The target was a DUF4440 domain-containing protein from Streptosporangiaceae.

Target sequence: MTRTEEVRAEVVRHHQVIEQWLAGRASRASFGRFAAAHAPGFTMVAPDGRLLSRGDVLAEVESAYGVRPDARIEIRAVTVVITTPGLVVARYEEWQDDEGRLATVVLQDGPAGWRWLHLHETRCDDTGPGS

Starting nanobody, numbered sequentially like the target: QVQLQESGGGLVQAGGSLRLSCAASGNIDSSYIMGWYRQAPGKEREFVASIRWSGSAYYADSVKGRFTISRDNAKNTVYLQMNSLKPEDTAVYYCAVFPLRPFSSSDGAFYWGQGTQVTVSS

Here is the predicted structure of the unmutated complex.
Amino acid sequence: MTRTEEVRAEVVRHHQVIEQWLAGRASRASFGRFAAAHAPGFTMVAPDGRLLSRGDVLAEVESAYGVRPDARIEIRAVTVVITTPGLVVARYEEWQDDEGRLATVVLQDGPAGWRWLHLHETRCDDTGPGS
Amino acid sequence: QVQLQESGGGLVQAGGSLRLSCAASGNIDSSYIMGWYRQAPGKEREFVASIRWSGSAYYADSVKGRFTISRDNAKNTVYLQMNSLKPEDTAVYYCAVFPLRPFSSSDGAFYWGQGTQVTVSS
């Protein structure tokens, strides 16, 4: 499996967990797996410009259980930007209801698997070709 | 900041109807979903219905065909019409306002009402 394929699989897996949670299709016990995927120092820049802590992100996702019964998240265009020992920086697109977000992620590659260290998302307002 | 006030709960016999209302104060726009959840004693809070700004509505399987959610965007108010009520519908009903997507609103907040009791006697 190429590095890009490994990273795509992790990004897809992570968002499948979120999708099932938002739809109310996951058990509430599954939140622990979502939480464990985030490094203790995880931070996120949200599309509205806020810098969120790990606790902020987990609290908002936990509160969103079952709010979107029709939730579907599609991941597109996963690209590895750089690989160093123990870290990967990648870009991807996250799509819901024809609304996209452009994302840059820093992932830790360790013996216990992938951990999300930092996520930066911006809105994709362009509905142009190839979306 | 958003504050929510539910009304319309009460006691009704099985087969009866109730209409719940929830008025929201503050700025609510198309980036928010409004909805209803319920919690019976000893059970987890469960989804009942939600509605987008556009009027697109979604329902839990247990209430489809009996409950109708609607919203009046000019009044920042969401309604739940509950028909053919059953004893198992007995619960505290909570109004809720959520971002359409996580992290899409400037405050990122989920807003909950204090709840209104619905009791369906057999």

Every effect on binding described here was a prediction from computed structures, and nothing was measured in the lab.

The first mutant combined R52→K, F98→V, S106→E and F110→I, and its predicted effect was strongly positive. In CDR3, the smaller I110 gave up target E60 and S63, kept A64 and reached V67, which V98 also touched, as F98 had. E106 retained the backbone hydrogen bond to target R50. In CDR2, K52 kept the salt bridge to target D97 but lost the one to D70. Binder Y58 also lost its hydrogen bond to D70, while framework Y37 gained one to the backbone of target V67. Branched aliphatic side chains may have fitted better around that valine, although no single mutation could be credited. This became the parent sequence.

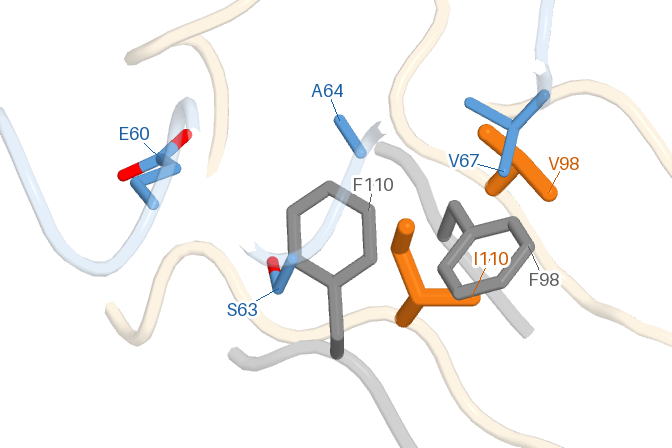
F110→I and F98→V beside target E60, S63, A64 and V67, with old side chains gray, new ones orange and target residues blue. These views use one predicted model apiece and draw its polar contacts as dashes; the text follows the consensus of the predictions, so the two can differ.

A mutant with K52→Y, S104→P, S105→A and G108→D ranked far lower than the parent sequence. Y52 exchanged the salt bridge with target D97 for hydrogen bonds to R68 and D70, and P104 settled against target M44 and A46. However, binder residues 101 to 103 lost backbone-mediated hydrogen bonds to target E99, R101 and E60, suggesting that CDR3 sat less well. A105 kept its backbone bond, and D108 found no stable partner.

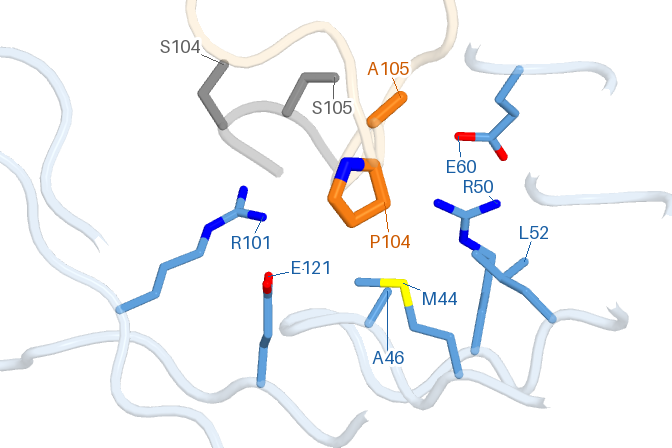
S104→P and S105→A near target M44, A46 and R50, with the old binder laid onto the new pose.

The CDR3 pair G108→A and A109→K was predicted to be beneficial. Neither position made much contact: 108 only grazed the target, and 109 had no lasting partner before or after. Elsewhere, binder S104 gained hydrogen bonds to target R101 and R123, V98 moved from target V67 to R68, and P102 and F103 lost contact with target L22 and a bond to E60, respectively. The benefit was probably indirect, perhaps because alanine restrains a loop more than glycine does. Both mutations were carried forward.

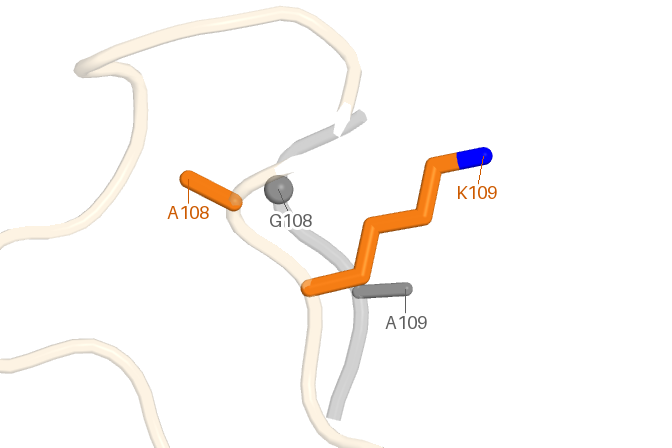
G108→A and A109→K, with the old binder laid onto the new pose and no target residue close enough to draw.

On its own, S104→Y was predicted to be very harmful. The backbone bond to target R123 survived, but the serine's hydrogen bond to target R101 disappeared, and small gains elsewhere did not compensate. Tyrosine carries its hydroxyl much farther out, so this spot seemed to suit a short polar side chain.

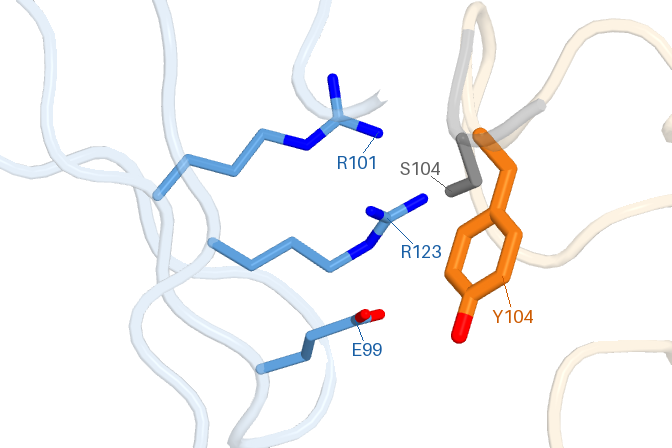
S104→Y with target E99, R101 and R123.

Together, Y58→N, L100→D, P102→D and I110→W had a strongly negative predicted effect. The complex could not be modelled reliably, so there were no new contacts to interpret. Two added acids near an already acidic surface, or a tryptophan where isoleucine had fitted against target A64 and V67, were possible causes.

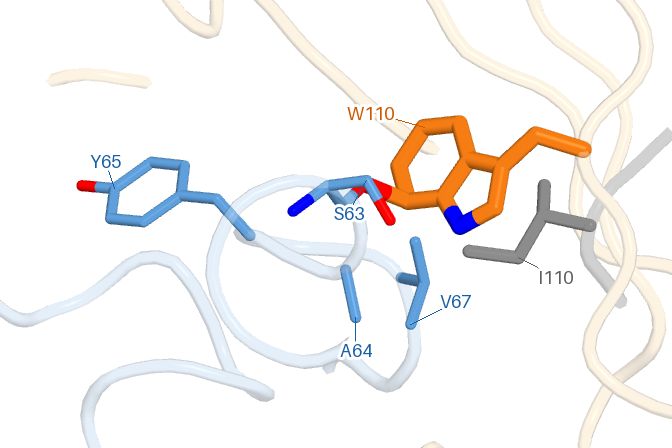
I110→W with target S63, A64, Y65 and V67.

The next mutant, R101→E with F103→M, ranked much lower. The binder's arginine had formed salt bridges with target E94 and E99. Glutamate paired with the target's own R101 instead, but brought a like charge close to E94, and binder S104 lost its bond to target R101. M103 still touched target M44, L52, V57 and E60, as phenylalanine had, which made the charge reversal the likelier cause.

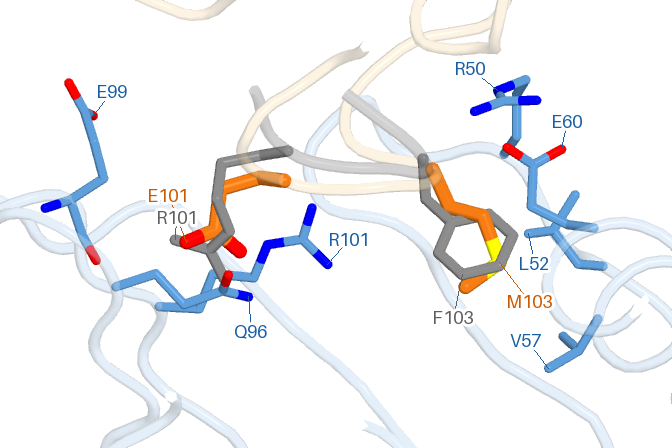
F103→M and R101→E among target L52, V57, E60, E99 and R101.

The combination Y58→W, L100→V, F103→W and S104→H was predicted to be highly deleterious. W58 and V100 preserved the old contacts, and W103 even added target V61 and hydrogen bonds to E60. H104 engaged target R123 but dropped the bond to R101, and framework W112 lost target V67. The loss at 104 echoed the tyrosine mutant, though the contacts did not clearly explain so large a fall.

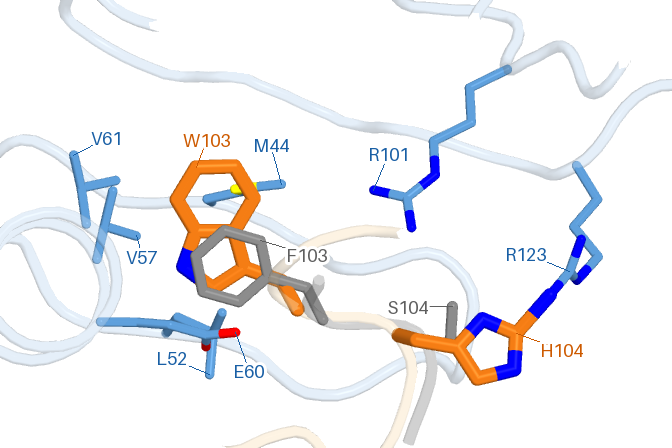
F103→W and S104→H with target M44, L52, E60, V61, R101 and R123.

Y58→F, in CDR2, was predicted to be neutral. Phenylalanine lay against target P69 and D70 just as tyrosine had, so the hydroxyl appeared dispensable. The parent sequence kept Y58.

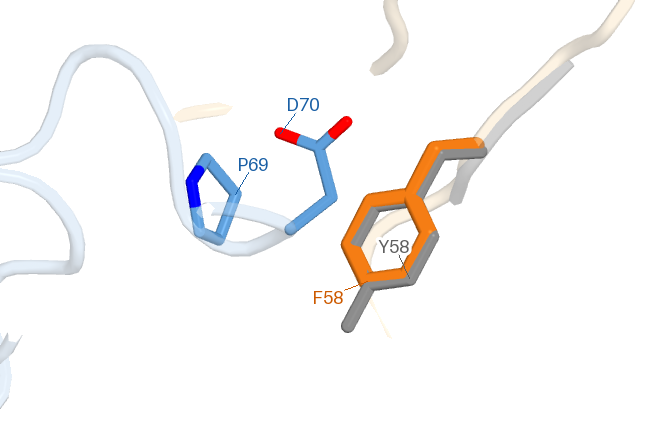
Y58→F against target P69 and D70.

With L100→P, the design ranked far lower. The backbone hydrogen bond to target R68 remained, and binder V98 and F103 actually gained contacts, so the interface offered no explanation. A proline directly after binder P99 may have strained CDR3.

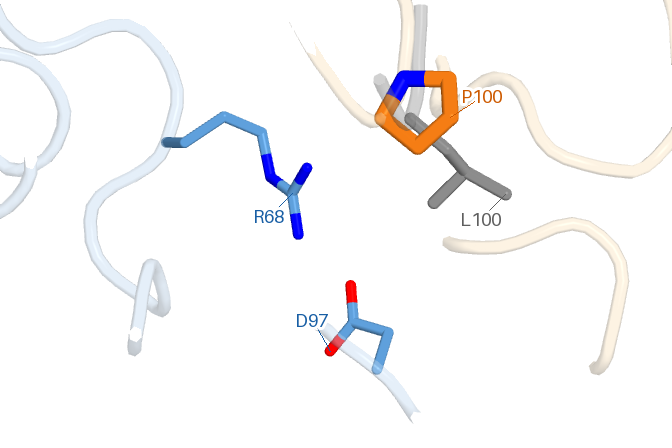
L100→P near target R68 and D97.

For P102→L, the predicted effect was positive. Leucine kept the proline's backbone hydrogen bond to target R101 and added side-chain contact with E60 and V61. Neighboring F103 also reached target V61 and regained its backbone bond to E60, while V98 touched target V67 again. The longer nonpolar side chain seemed to fill spare room against the target's helix. This mutant became the parent sequence.

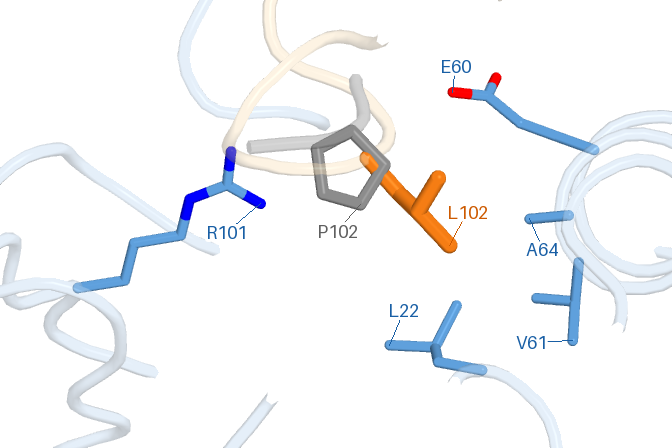
P102→L with target L22, E60, V61, A64 and R101.

Introducing Y58→N, V98→H, A108→G and I110→F was predicted to be very harmful. N58 formed a hydrogen bond to target D70 but left P69, and F110 added target S63. Both H98 and binder I33 lost target R68, and binder R101 lost its salt bridge to target E99. Positions 108 and 110 had reverted to their starting residues, so undoing earlier gains may have contributed.

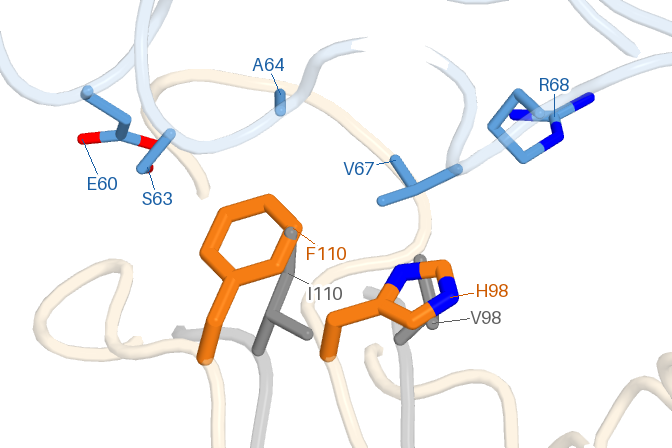
I110→F and V98→H near target S63, A64, V67 and R68.

A mutant carrying Y58→M, P99→E, R101→Y and I110→V ranked well below the parent sequence, by a large margin. Y101 rested against target Q96, D97 and E99 but could not replace arginine's salt bridges, and binder K52 lost its bridge to D97 too. V110 no longer reached target A64, E99 of the binder found no lasting partner, and M58 kept the tyrosine's contacts. Lost charge pairing with the target's acidic patch was a plausible cause.

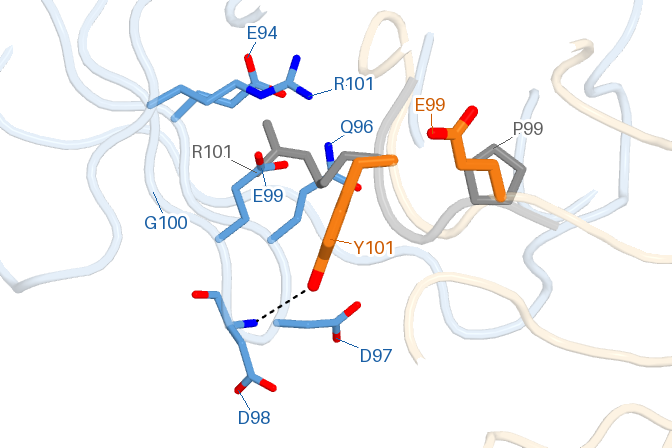
R101→Y and P99→E with target E94, Q96, D97 and E99.

Y58→H was predicted to be harmless but offered no gain, so it was not kept. Histidine stayed against target D70 while losing P69, suggesting that the proline contact mattered little.

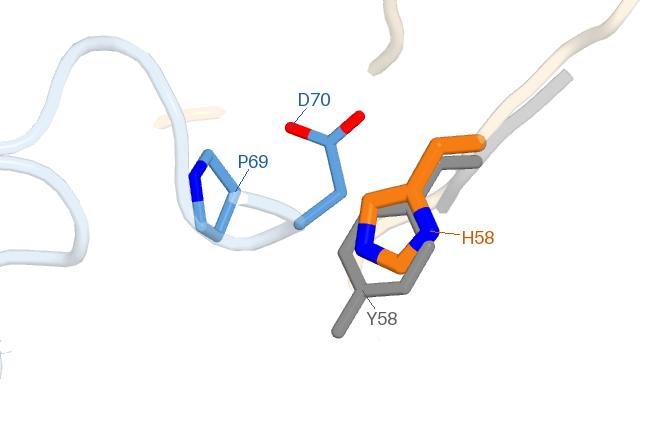
Y58→H beside target P69 and D70.

Pairing R101→S with F103→L had a negative predicted effect. Serine formed a hydrogen bond to target R101 but gave up the salt bridges to E94 and E99. Leucine kept most of phenylalanine's contacts, losing target V61 and the backbone bond to E60. Either mutation could have been responsible.

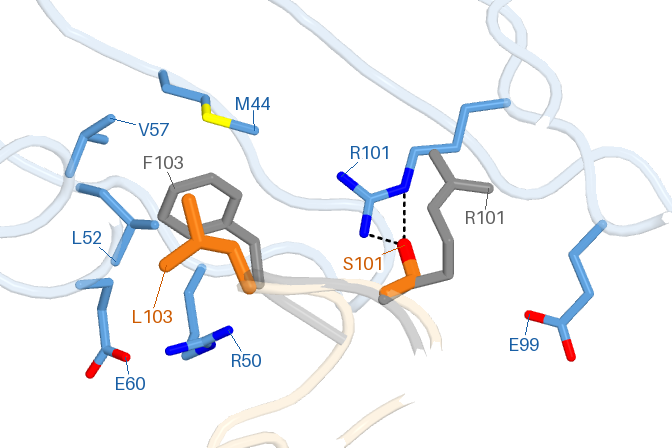
F103→L and R101→S with target M44, L52, V57, E60, E99 and R101.

F103→K alone was predicted to be deleterious. Lysine still touched target M44 and L52, but lost the side-chain contacts with V57, E60 and V61 and the backbone bond to R50. A slender, charged side chain was presumably a poor substitute for a ring on this largely hydrophobic patch.

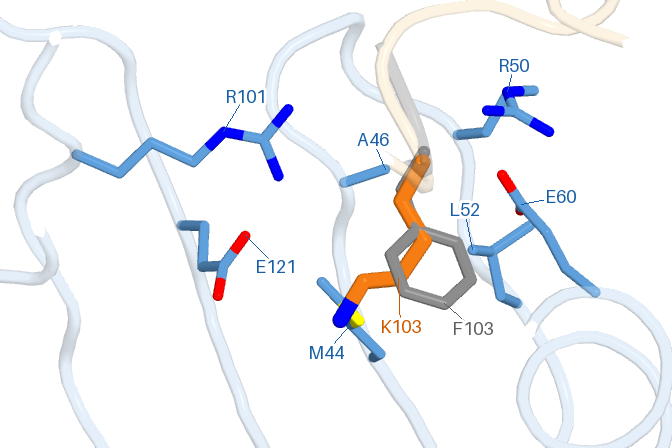
F103→K near target M44, R50, L52 and E60.

The mutant with Y58→P, L100→V, R101→K and F103→H ranked far lower, and its pose shifted. H103 left the hydrophobic patch for target E94, and P58 had no stable contact, though V100 kept its backbone bond. K101 touched target E99 without forming arginine's salt bridges, so positive charge alone did not preserve them in this combination.

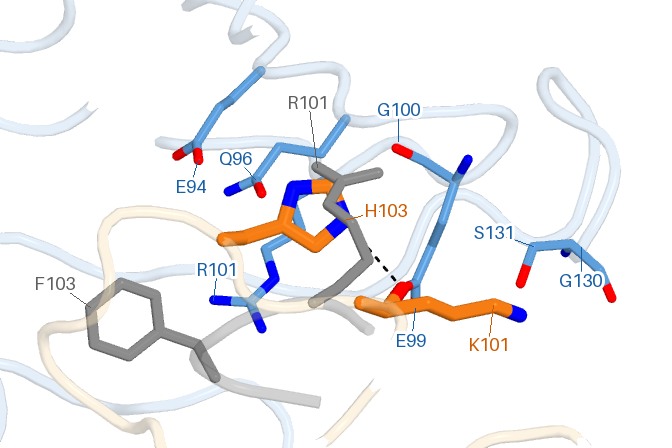
F103→H and R101→K near target E94, Q96, E99 and R101, with the old binder laid onto the new pose.

S104→I with S105→L was predicted to be harmful. Isoleucine only brushed the target and had no hydroxyl to bond with target R101. L105 kept its backbone bond to target R50, but binder F103 lost its own. The result again fitted a preference for serine at 104, although the two mutations were not separated.

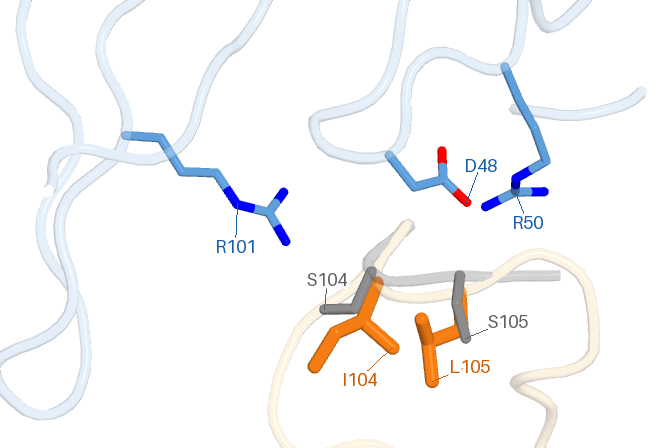
S104→I and S105→L near target D48, R50 and R101.

The best design overall was the P102→L mutant, which also carried R52→K, F98→V, S106→E, G108→A, A109→K and F110→I. It ranked far higher than the starting nanobody, and its interface was predicted with confidence.

Final sequence: QVQLQESGGGLVQAGGSLRLSCAASGNIDSSYIMGWYRQAPGKEREFVASIKWSGSAYYADSVKGRFTISRDNAKNTVYLQMNSLKPEDTAVYYCAVVPLRLFSSEDAKIYWGQGTQVTVSS

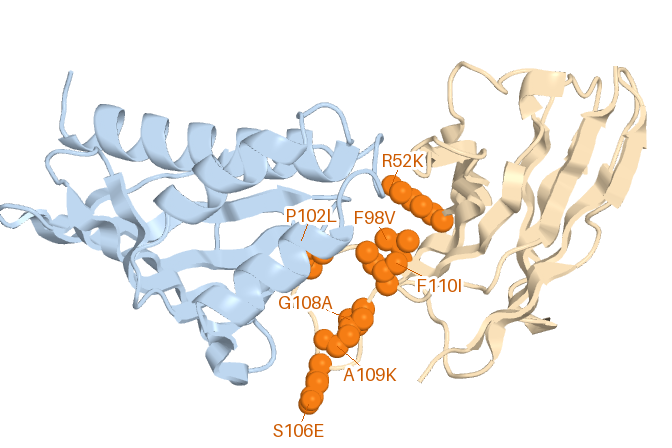
The final complex, with the target pale blue, the binder pale orange and side chains that differ from the start as orange spheres.

For this target, the predictions favored an interface carried mainly by CDR3. That meant phenylalanine at binder 103 on target M44, L52, V57 and V61, leucine at 102 against target E60 and V61, and serine at 104 bonded to target R101. Arginine at binder 101 paired with target E94 and E99, and every replacement ranked lower, though none was tried alone. Valine at 98 and isoleucine at 110 around target V67, lysine at 52 facing target D97, and A108 with K109 were also supported only in combination. Binder position 58 accepted tyrosine, phenylalanine or histidine about equally. The predictions argued against proline at 100, bulk at 104, lysine at 103 and, less directly, giving up the salt bridges at 101.